# Antibody Fv variants against a Bacillales 3'-5' exonuclease

The target is a 3'-5' exonuclease from Bacillales, possibly one domain of it: MKIFNGKVVCPRCDGNGLVYKSKITNLDLIIYICDECEACWKDEKIRLENFQDLTTFLESKGLTYKDAQIHDLGYEWKS

The starting Fv, numbered sequentially along each chain: VH: QITLKESGPTLVKPTQTLTLTCTVSGFSLTKYSVHWIRQPPGKALEWLGVIKYVGVAYYNAAFMSRLTITKDNSKNQVVLTMNNMDPVDTATYYCARIPGLYRALAYWGQGTLVTVSS VL: DIQMTQSPSSLSASVGDRVTITCKASQDIGREVAWYQQKPGKAPKLLIYDASNRDTGVPDRFSGSGYGTDFTFTISSLQPEDIATYFCQQYSGRRSTFGQGTKLEIK

Predicted starting complex, target first:
């Protein structure tokens, strides 16, 4: 897992994305999202083999991107 | 060399739709997001929105109802469309880019003044 | 949206003075703050990113600090060429917000 200035680098987007922590408040669920490609992870194990696309994940929960209440919790969650 | 340049009309009448184009060079729109910012004369900077390199756009809530940002990766163009222009929308419009993993806006276009009047 | 409250709105100081400008975020934004200098008729120029890091080529007299909600920008010894308007910006997440700006004048 690559770290840049205390922030986790997204493994999918060629080192250009940073993974931020969010809460989807209408699911009461913590999720980790790349700020560029929107790959997401359900836990802190940010690996290329473990991601879903955010829209696919939300659809599996019966939500659209517009319906989700995503509250951003910042980039320095790993430390 | 990374450059961004805004182009479009300098005069728009009230109620008309503004379309501005940001033409970029020195980087790929498939790898970098582009932001739009405006500044009314003598006033503060206002962040308008961003188009992510995957094509998803996020907007300032105050402008969401009338603002659209799109892009054409092959033409190196990002397009801002703002409906129902009003004289209060008179401003210099900028496009800008982050340097990479540093998320601050290090690269700015020169800006284009858009005047909205009869 | 996250609000950035910048103060003061204007400031007058003498060459050699220490100048301090503050921004307060409406919620915890970590260190995701930048500071910009803007001279009349020009695009903003990035000075400080991630609260405390100077951009390439920015003189040492410019500095920033803060974490969470309270952020400070400092010019340690004001120079005549520092006459400008200064803006803070938050970029914590998908949307961004600028502060209202501080117009800095030399006495």
């Amino acid at each position: 897992m690559k770290i840049f200035n205390g922030k986790v680098v997204c493994p999918r987007c060629d080192g250009n994305g940073l993974v931020y922590k969010s809460k989807i408040t209408n699911l009461d669920l913590i999720i980790y999202i790349c700020d560029e490609c929107e790959a997401c992870w359900k836990d802190e194990k940010i690996r290329l083999e473990n991601f879903q696309d955010l829209t696919t994940f939300l659809e599996s929960k019966g939500l659209t991107y517009k319906d989700a209440q995503i509250h951003d919790l910042g980039y320095e969650w790993k430390s | 060399q990374i450059t961004l340049k805004e182009s479009g009309p300098t005069l728009v009448k009230p109620t008309q739709t503004l379309t501005l184009t940001c033409t970029v060079s020195g980087f790929s729109l498939t790898k970098y997001s582009v932001h739009w910012i405006r500044q009314p004369p003598g006033k503060a900077l206002e962040w308008l929105g961003v188009i992510k390199y995957v094509g998803v756009a996020y907007y300032n809530a105050a402008f969401m109802s009338r603002l659209t940002i799109t892009k054409d990766n092959s033409k190196n163009q990002v397009v801002l469309t703002m409906n129902n222009m009003d004289p209060v929308d008179t401003a210099t419009y900028y496009c800008a880019r982050i340097p990479g993993l540093y998320r601050a806006l290090a690269y700015w276009g020169q800006g284009t003044l858009v005047t909205v009047s009869s | 949206d996250i609000q950035m409250t910048q103060s003061p709105s204007s400031l007058s100081a003498s060459v050699g003075d220490r100048v301090t400008i503050t921004c307060k975020a409406s919620q915890d934004i970590g260190r995701e703050v930048a500071w910009y200098q803007q001279k009349p008729g020009k695009a903003p120029k990035l000075l400080i990113y991630d609260a405390s890091n100077r951009d390439t080529g920015v003189p040492d007299r410019f500095s920033g600090s803060g974490y969470g909600t309270d952020f400070t920008f400092t010019i340690s010894s004001l120079q005549p060429e520092d006459i400008a308007t200064y803006f803070c910006q938050q970029y914590s997440g998908r949307r961004s917000t600028f502060g209202q700006g501080t117009k800095l004048e030399i006495k």

All structures and binding effects here are model predictions, so experiments might show something different.

## CDR-H2 and CDR-L3

What happens on changing VH Val56 to Arg and VL Ser92 to Phe?

Result: Predicted binding is stronger, and both replacements are kept. Where valine only grazes target Glu38 and Tyr65, Arg56 rests against both, forms a salt bridge with Glu38 and hydrogen-bonds to target Thr55. Phe92 lies along target Asp72, Leu73 and Gly74. Charge pairing, added packing or both could be responsible.

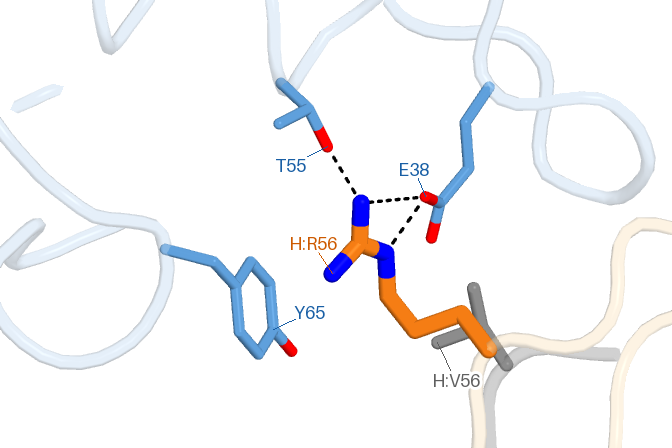
VH Val56 to Arg, with the old side chain gray, the new one orange, and target Glu38, Thr55 and Tyr65 blue. Only one of the repeated predictions is pictured each time, with dashes for its possible hydrogen bonds; a bond that most other predictions lack is treated as absent in the text.

How does VH Val54 to Asn fare with VL Phe92 to Tyr?

Result: This variant is a poorer predicted binder than the best design so far and is dropped. Asn54 trades packing against target Cys37 for a hydrogen bond to Glu38. Tyr92 bonds to the target Gly74 backbone but loses packing against Asp72 and Leu73. The polar gains may not repay the lost packing.

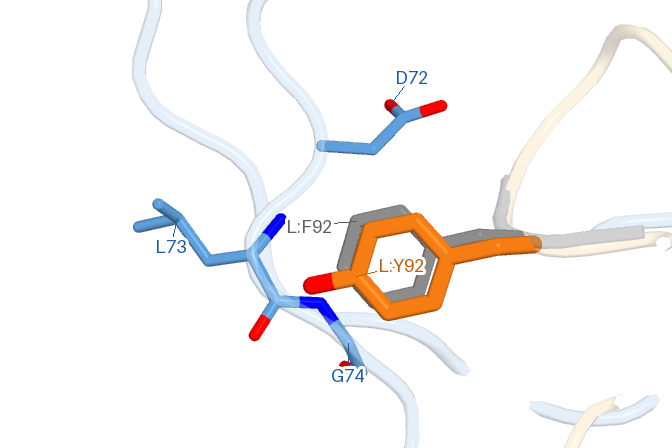
VL Phe92 to Tyr beside target Asp72, Leu73 and Gly74.

What about VH Tyr53 to Thr with VL Tyr91 to His?

Result: The pair is predicted to improve binding and carries forward. Thr53 gives up target Cys13 and Cys37 but hydrogen-bonds to the Glu36 backbone. VH Tyr32 and Ser33 gain bonds to target Asn16 and Glu36, respectively, perhaps because a smaller neighbor lets them settle closer. His91, like tyrosine, only brushes target Tyr75.

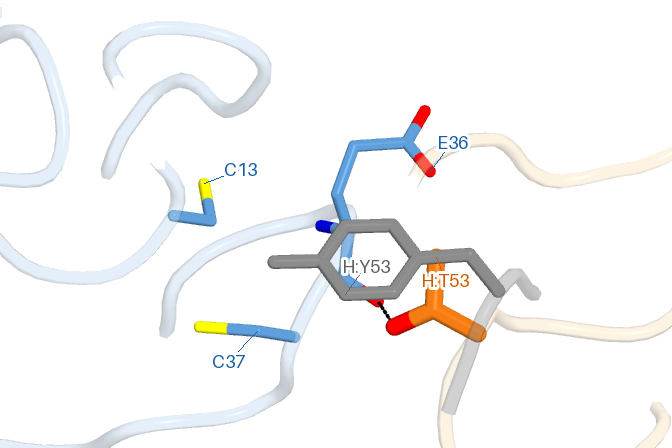
VH Tyr53 to Thr beside target Cys13, Glu36 and Cys37.

## CDR-H3 and the surrounding loops

What does VH Arg103 to Asn do?

Result: Predicted binding is about the same, so arginine stays. It forms salt bridges with target Asp35 and Glu36 and also contacts Asn16 and Leu18. Asparagine instead hydrogen-bonds to target Asp35 and Tyr75, which may compensate.

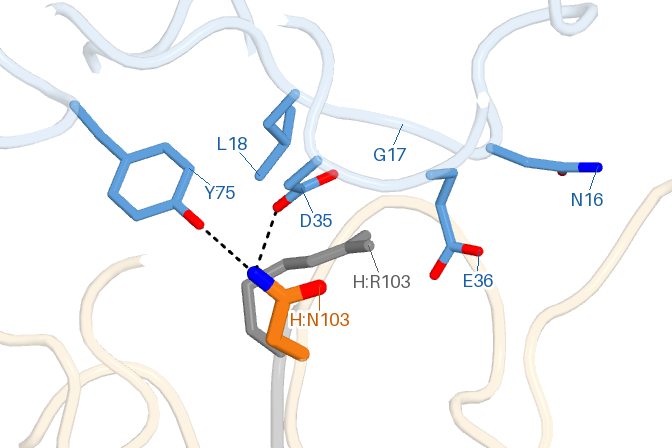
VH Arg103 to Asn among target Asn16, Leu18, Asp35, Glu36 and Tyr75.

What follows from VL Gly93 to Ser, in CDR-L3?

Result: The replacement is expected to enhance affinity and is kept. Serine itself scarcely reaches target Tyr20, but the adjacent VL Phe92 backbone now bonds to it. VH Thr53 and Val54 gain backbone bonds to target Glu36, while some CDR-H1 bonds disappear. The benefit may be indirect, since serine restricts a loop more than glycine does.

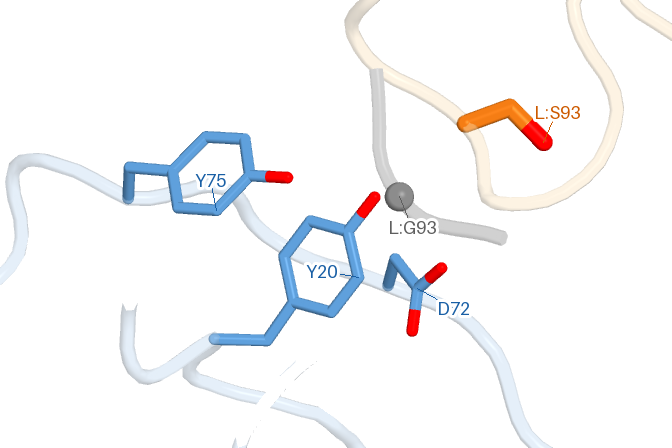
VL Gly93 to Ser near target Tyr20, Asp72 and Tyr75.

How do VH Val54 to His and VH Leu101 to Trp compare with the best design so far?

Result: By the model, this variant is less likely to bind, and it is set aside. His54 bonds to target Glu38 but loses valine's Cys37 packing and backbone bond with Glu36. Trp101 retains target Phe4, Asn16 and Leu18 and adds Val9. The losses suggest position 54, though tryptophan's bulk could also matter.

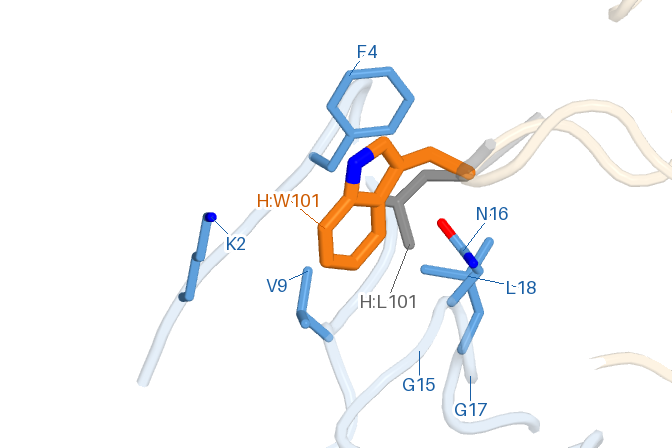
VH Leu101 to Trp among target Phe4, Val9, Asn16 and Leu18.

What if VH Lys52 to Arg accompanies VH Arg56 to Asn?

Result: Predicted binding is weaker, so neither is kept. Arg52 takes over the salt bridge with target Glu38, but the shorter Asn56 no longer bonds to target Thr55. VH Thr53 and Val54 also lose backbone bonds to target Glu36, suggesting that moving the charge disturbs CDR-H2.

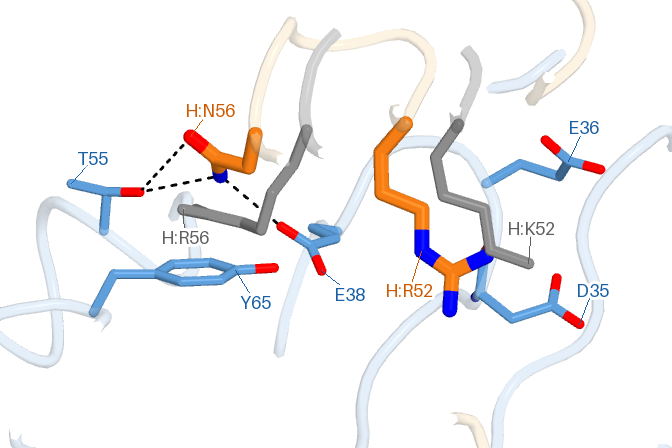
VH Lys52 to Arg and Arg56 to Asn near target Asp35, Glu36, Glu38, Thr55 and Tyr65.

What comes of combining VH Tyr102 to Ile, VL Arg31 to Lys and VL His91 to Phe?

Result: This is a better predicted binder and becomes the best design so far. Ile102 still meets target Phe4, Lys31 preserves the salt bridge with target Glu76 and adds packing there, and Phe91 remains at the fringe of target Tyr75. Elsewhere, VL Asp50 and Tyr67 gain hydrogen bonds to target Asn5 and Glu76, respectively. No single replacement can be credited.

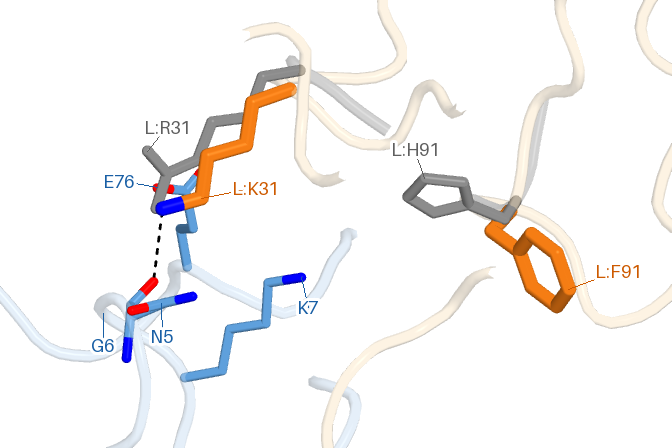
VL Arg31 to Lys and His91 to Phe, with target Asn5, Lys7 and Glu76.

## CDR-H1, CDR-H3 and CDR-L1

How does VH Lys31 to Phe fare with VH Leu101 to Tyr?

Result: Predicted affinity hardly moves, and neither is adopted. Phe31 exchanges a salt bridge with target Asp14 for packing against it. Tyr101 keeps target Phe4, Val9 and Asn16 but loses Gly15 and Leu18. A new salt bridge from VH Lys52 to target Glu36 may offset the losses.

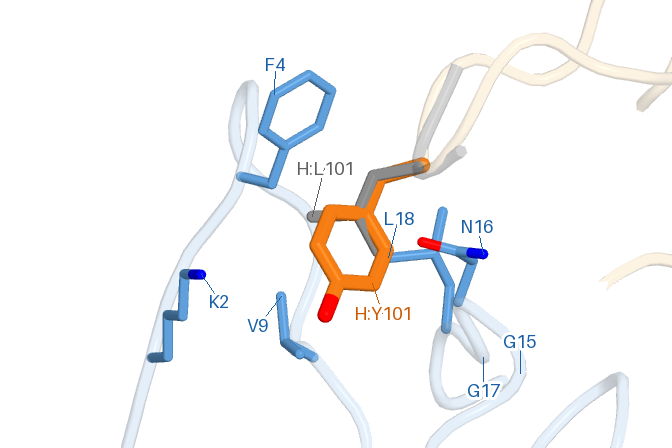
VH Leu101 to Tyr among target Phe4, Val9, Gly15, Asn16 and Leu18.

What is the effect of VH Ser33 to Leu?

Result: It is predicted to impair binding, so serine stays. Leucine presses against target Glu36 but cannot supply serine's hydrogen bond, and VH Thr53 loses contacts with the same glutamate. A small hydroxyl side chain probably suits this carboxylate better than a bulky hydrocarbon.

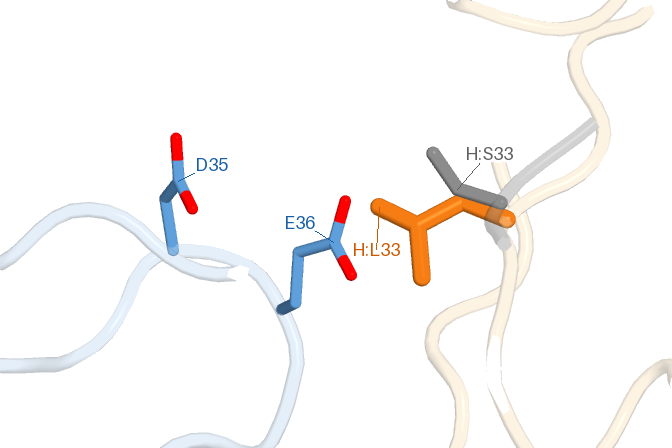
VH Ser33 to Leu beside target Asp35 and Glu36.

And VH Gly100 to Asn?

Result: Predicted binding is essentially unchanged, and glycine remains. Either residue only skims target Asn16. VH Leu101 gains a backbone bond to Asn16 but loses target Leu18, and VL Asp50 loses its bond to target Asn5, possibly an even trade.

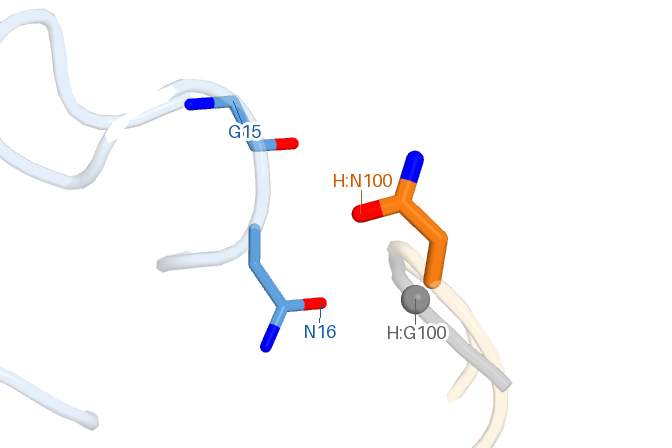
VH Gly100 to Asn near target Gly15 and Asn16.

What about VH Gly100 to Asp with VL Gly30 to Ser?

Result: The model finds this variant about as likely to bind, and both glycines stay. Like them, Asp100 and Ser30 make only glancing contact with target Asn16 and Glu76, respectively. VH Leu101 again swaps target Leu18 for a backbone bond to Asn16.

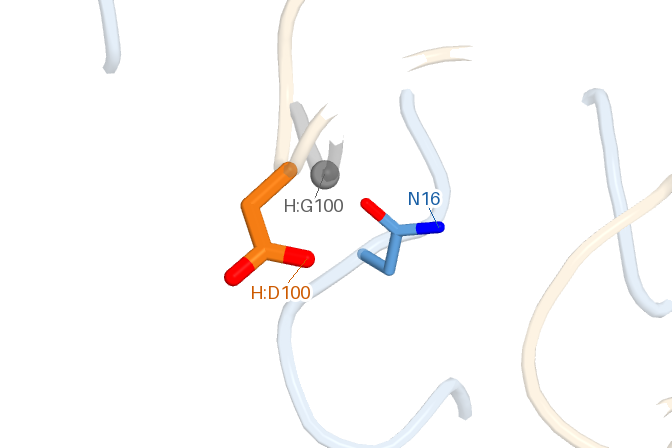
VH Gly100 to Asp near target Asn16.

## CDR-H2, its neighbors and the VL loops

What happens with VH Lys52 to Glu and VL Arg94 to Lys?

Result: Together they are expected to reduce affinity and are dropped. Glu52 loses lysine's bond to the target Asp35 backbone and puts a negative charge near Glu38. Lys94 reaches that backbone but gives up arginine's salt bridge with target Asp72. Both repulsion and the lost bridge are plausible causes.

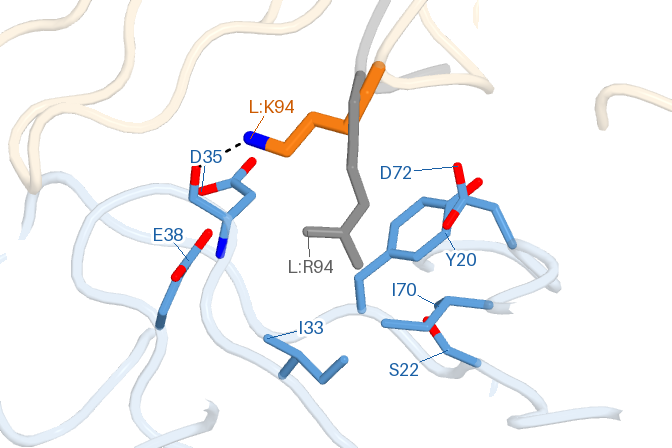
VL Arg94 to Lys among target Tyr20, Asp35, Ile70 and Asp72.

How do VH Ser33 to Ile and VH Val54 to Ile fare?

Result: They make a poorer predicted binder and are not retained. Ile33 replaces the hydrogen bond to target Glu36 with packing, as leucine does. Ile54 still lies against target Cys37 and Glu38 but loses its backbone bond with Glu36. Extra bulk may disrupt bonding around that glutamate.

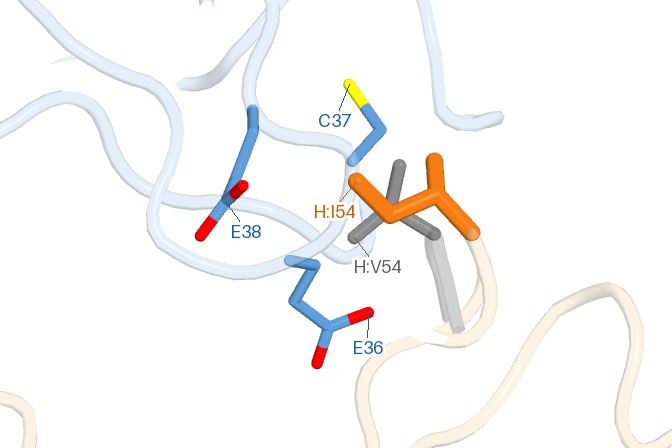
VH Val54 to Ile beside target Glu36, Cys37 and Glu38.

What does VH Val54 to Lys do alongside VL Phe91 to Tyr?

Result: Predicted binding weakens, and the best design so far stands. Lys54 loses the backbone bond with target Glu36 and approaches target Arg12, which may repel it. VH Tyr58 also loses its hold on target Tyr65. Tyr91 stays peripheral, brushing target Lys7 instead of Tyr75.

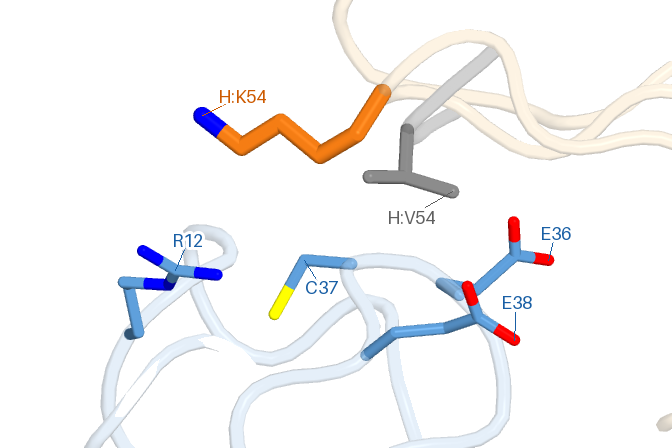
VH Val54 to Lys near target Arg12, Glu36, Cys37 and Glu38.

What about VL Asn53 to Asp, in CDR-L2?

Result: Expected affinity is much the same, so asparagine stays. Both side chains scarcely meet target Asn5, and the added charge finds no partner.

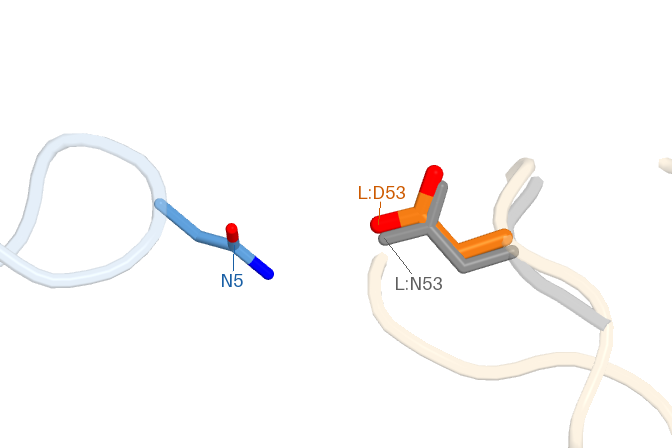
VL Asn53 to Asp near target Asn5.

What follows from VH Val54 to Tyr, VH Arg56 to Ile and VL Phe92 to Tyr?

Result: Predicted binding is far weaker, and none is kept. Tyr54 loses valine's close contact with target Glu36, Cys37 and Glu38. Ile56 retains target Tyr65 but forfeits the Glu38 salt bridge and Thr55 bond, while VH Tyr58 parts from Tyr65. Tyr92 bonds to the target Leu73 and Gly74 backbones but packs less. A loosened CDR-H2 may explain much of the drop.

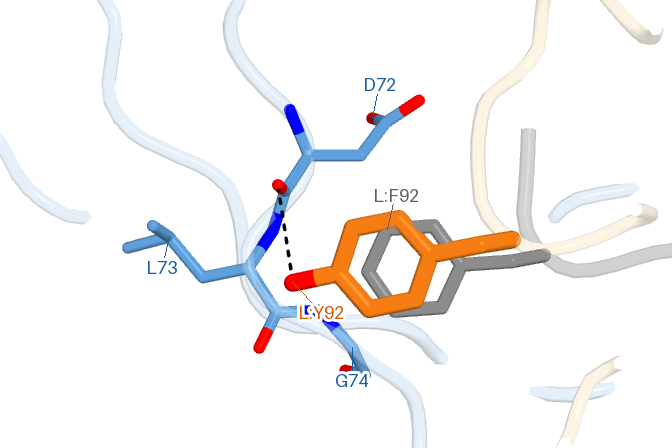
VL Phe92 to Tyr with target Asp72, Leu73 and Gly74.

What is the effect of VL Phe91 to Trp?

Result: Modelled binding stays level, and phenylalanine remains. It only grazes target Tyr75, and even the larger ring makes just marginal contact with target Tyr20 and Tyr75.

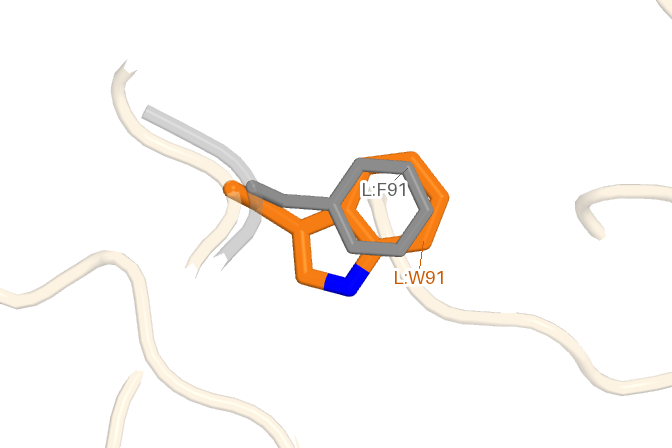
VL Phe91 to Trp, with no target residue close enough to be drawn.

## The whole interface

The best design overall is: VH: QITLKESGPTLVKPTQTLTLTCTVSGFSLTKYSVHWIRQPPGKALEWLGVIKTVGRAYYNAAFMSRLTITKDNSKNQVVLTMNNMDPVDTATYYCARIPGLIRALAYWGQGTLVTVSS VL: DIQMTQSPSSLSASVGDRVTITCKASQDIGKEVAWYQQKPGKAPKLLIYDASNRDTGVPDRFSGSGYGTDFTFTISSLQPEDIATYFCQQFFSRRSTFGQGTKLEIK

It carries VH Thr53, Arg56 and Ile102 with VL Lys31, Phe91, Phe92 and Ser93. It is a far better predicted binder than the start, and its interface is modelled with confidence.

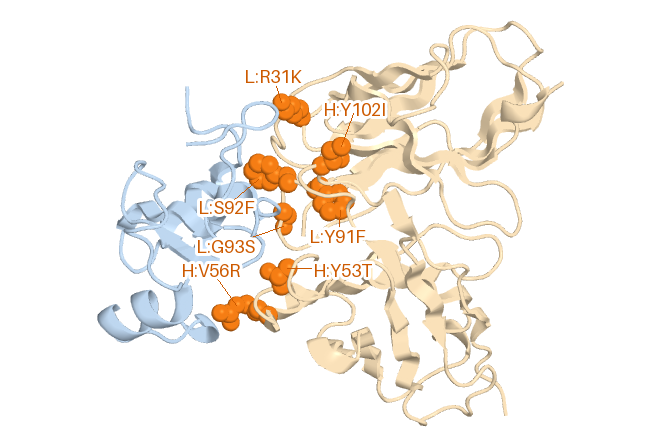
The final complex, with the target pale blue, the binder pale orange and side chains that differ from the start as orange spheres.

Against the target's acidic stretch from Asp35 to Glu38, the predictions favor positive side chains at VH 52 and 56, small hydroxyl residues at VH 33 and 53, and valine at VH 54, with VH Tyr58 meeting target Glu38 and Tyr65. Hydrophobic residues at VH 101 and 102 cover the patch around target Phe4. In VL, they favor Phe92 against target Leu73 and Gly74, Ser93 beside it, Lys31 and Arg94 opposite target Glu76 and Asp72, and acidic residues at 32 and 50 facing target Lys7.

VH 100 and 103 and VL 53 and 91 tolerate the single replacements tried. The predictions argue against hydrophobic bulk at VH 33. Less certainly, because these replacements come in combinations, they also disfavor an acid at VH 52, larger or more polar residues at VH 54, tyrosine at VL 92, and giving up arginine at VH 56 or VL 94.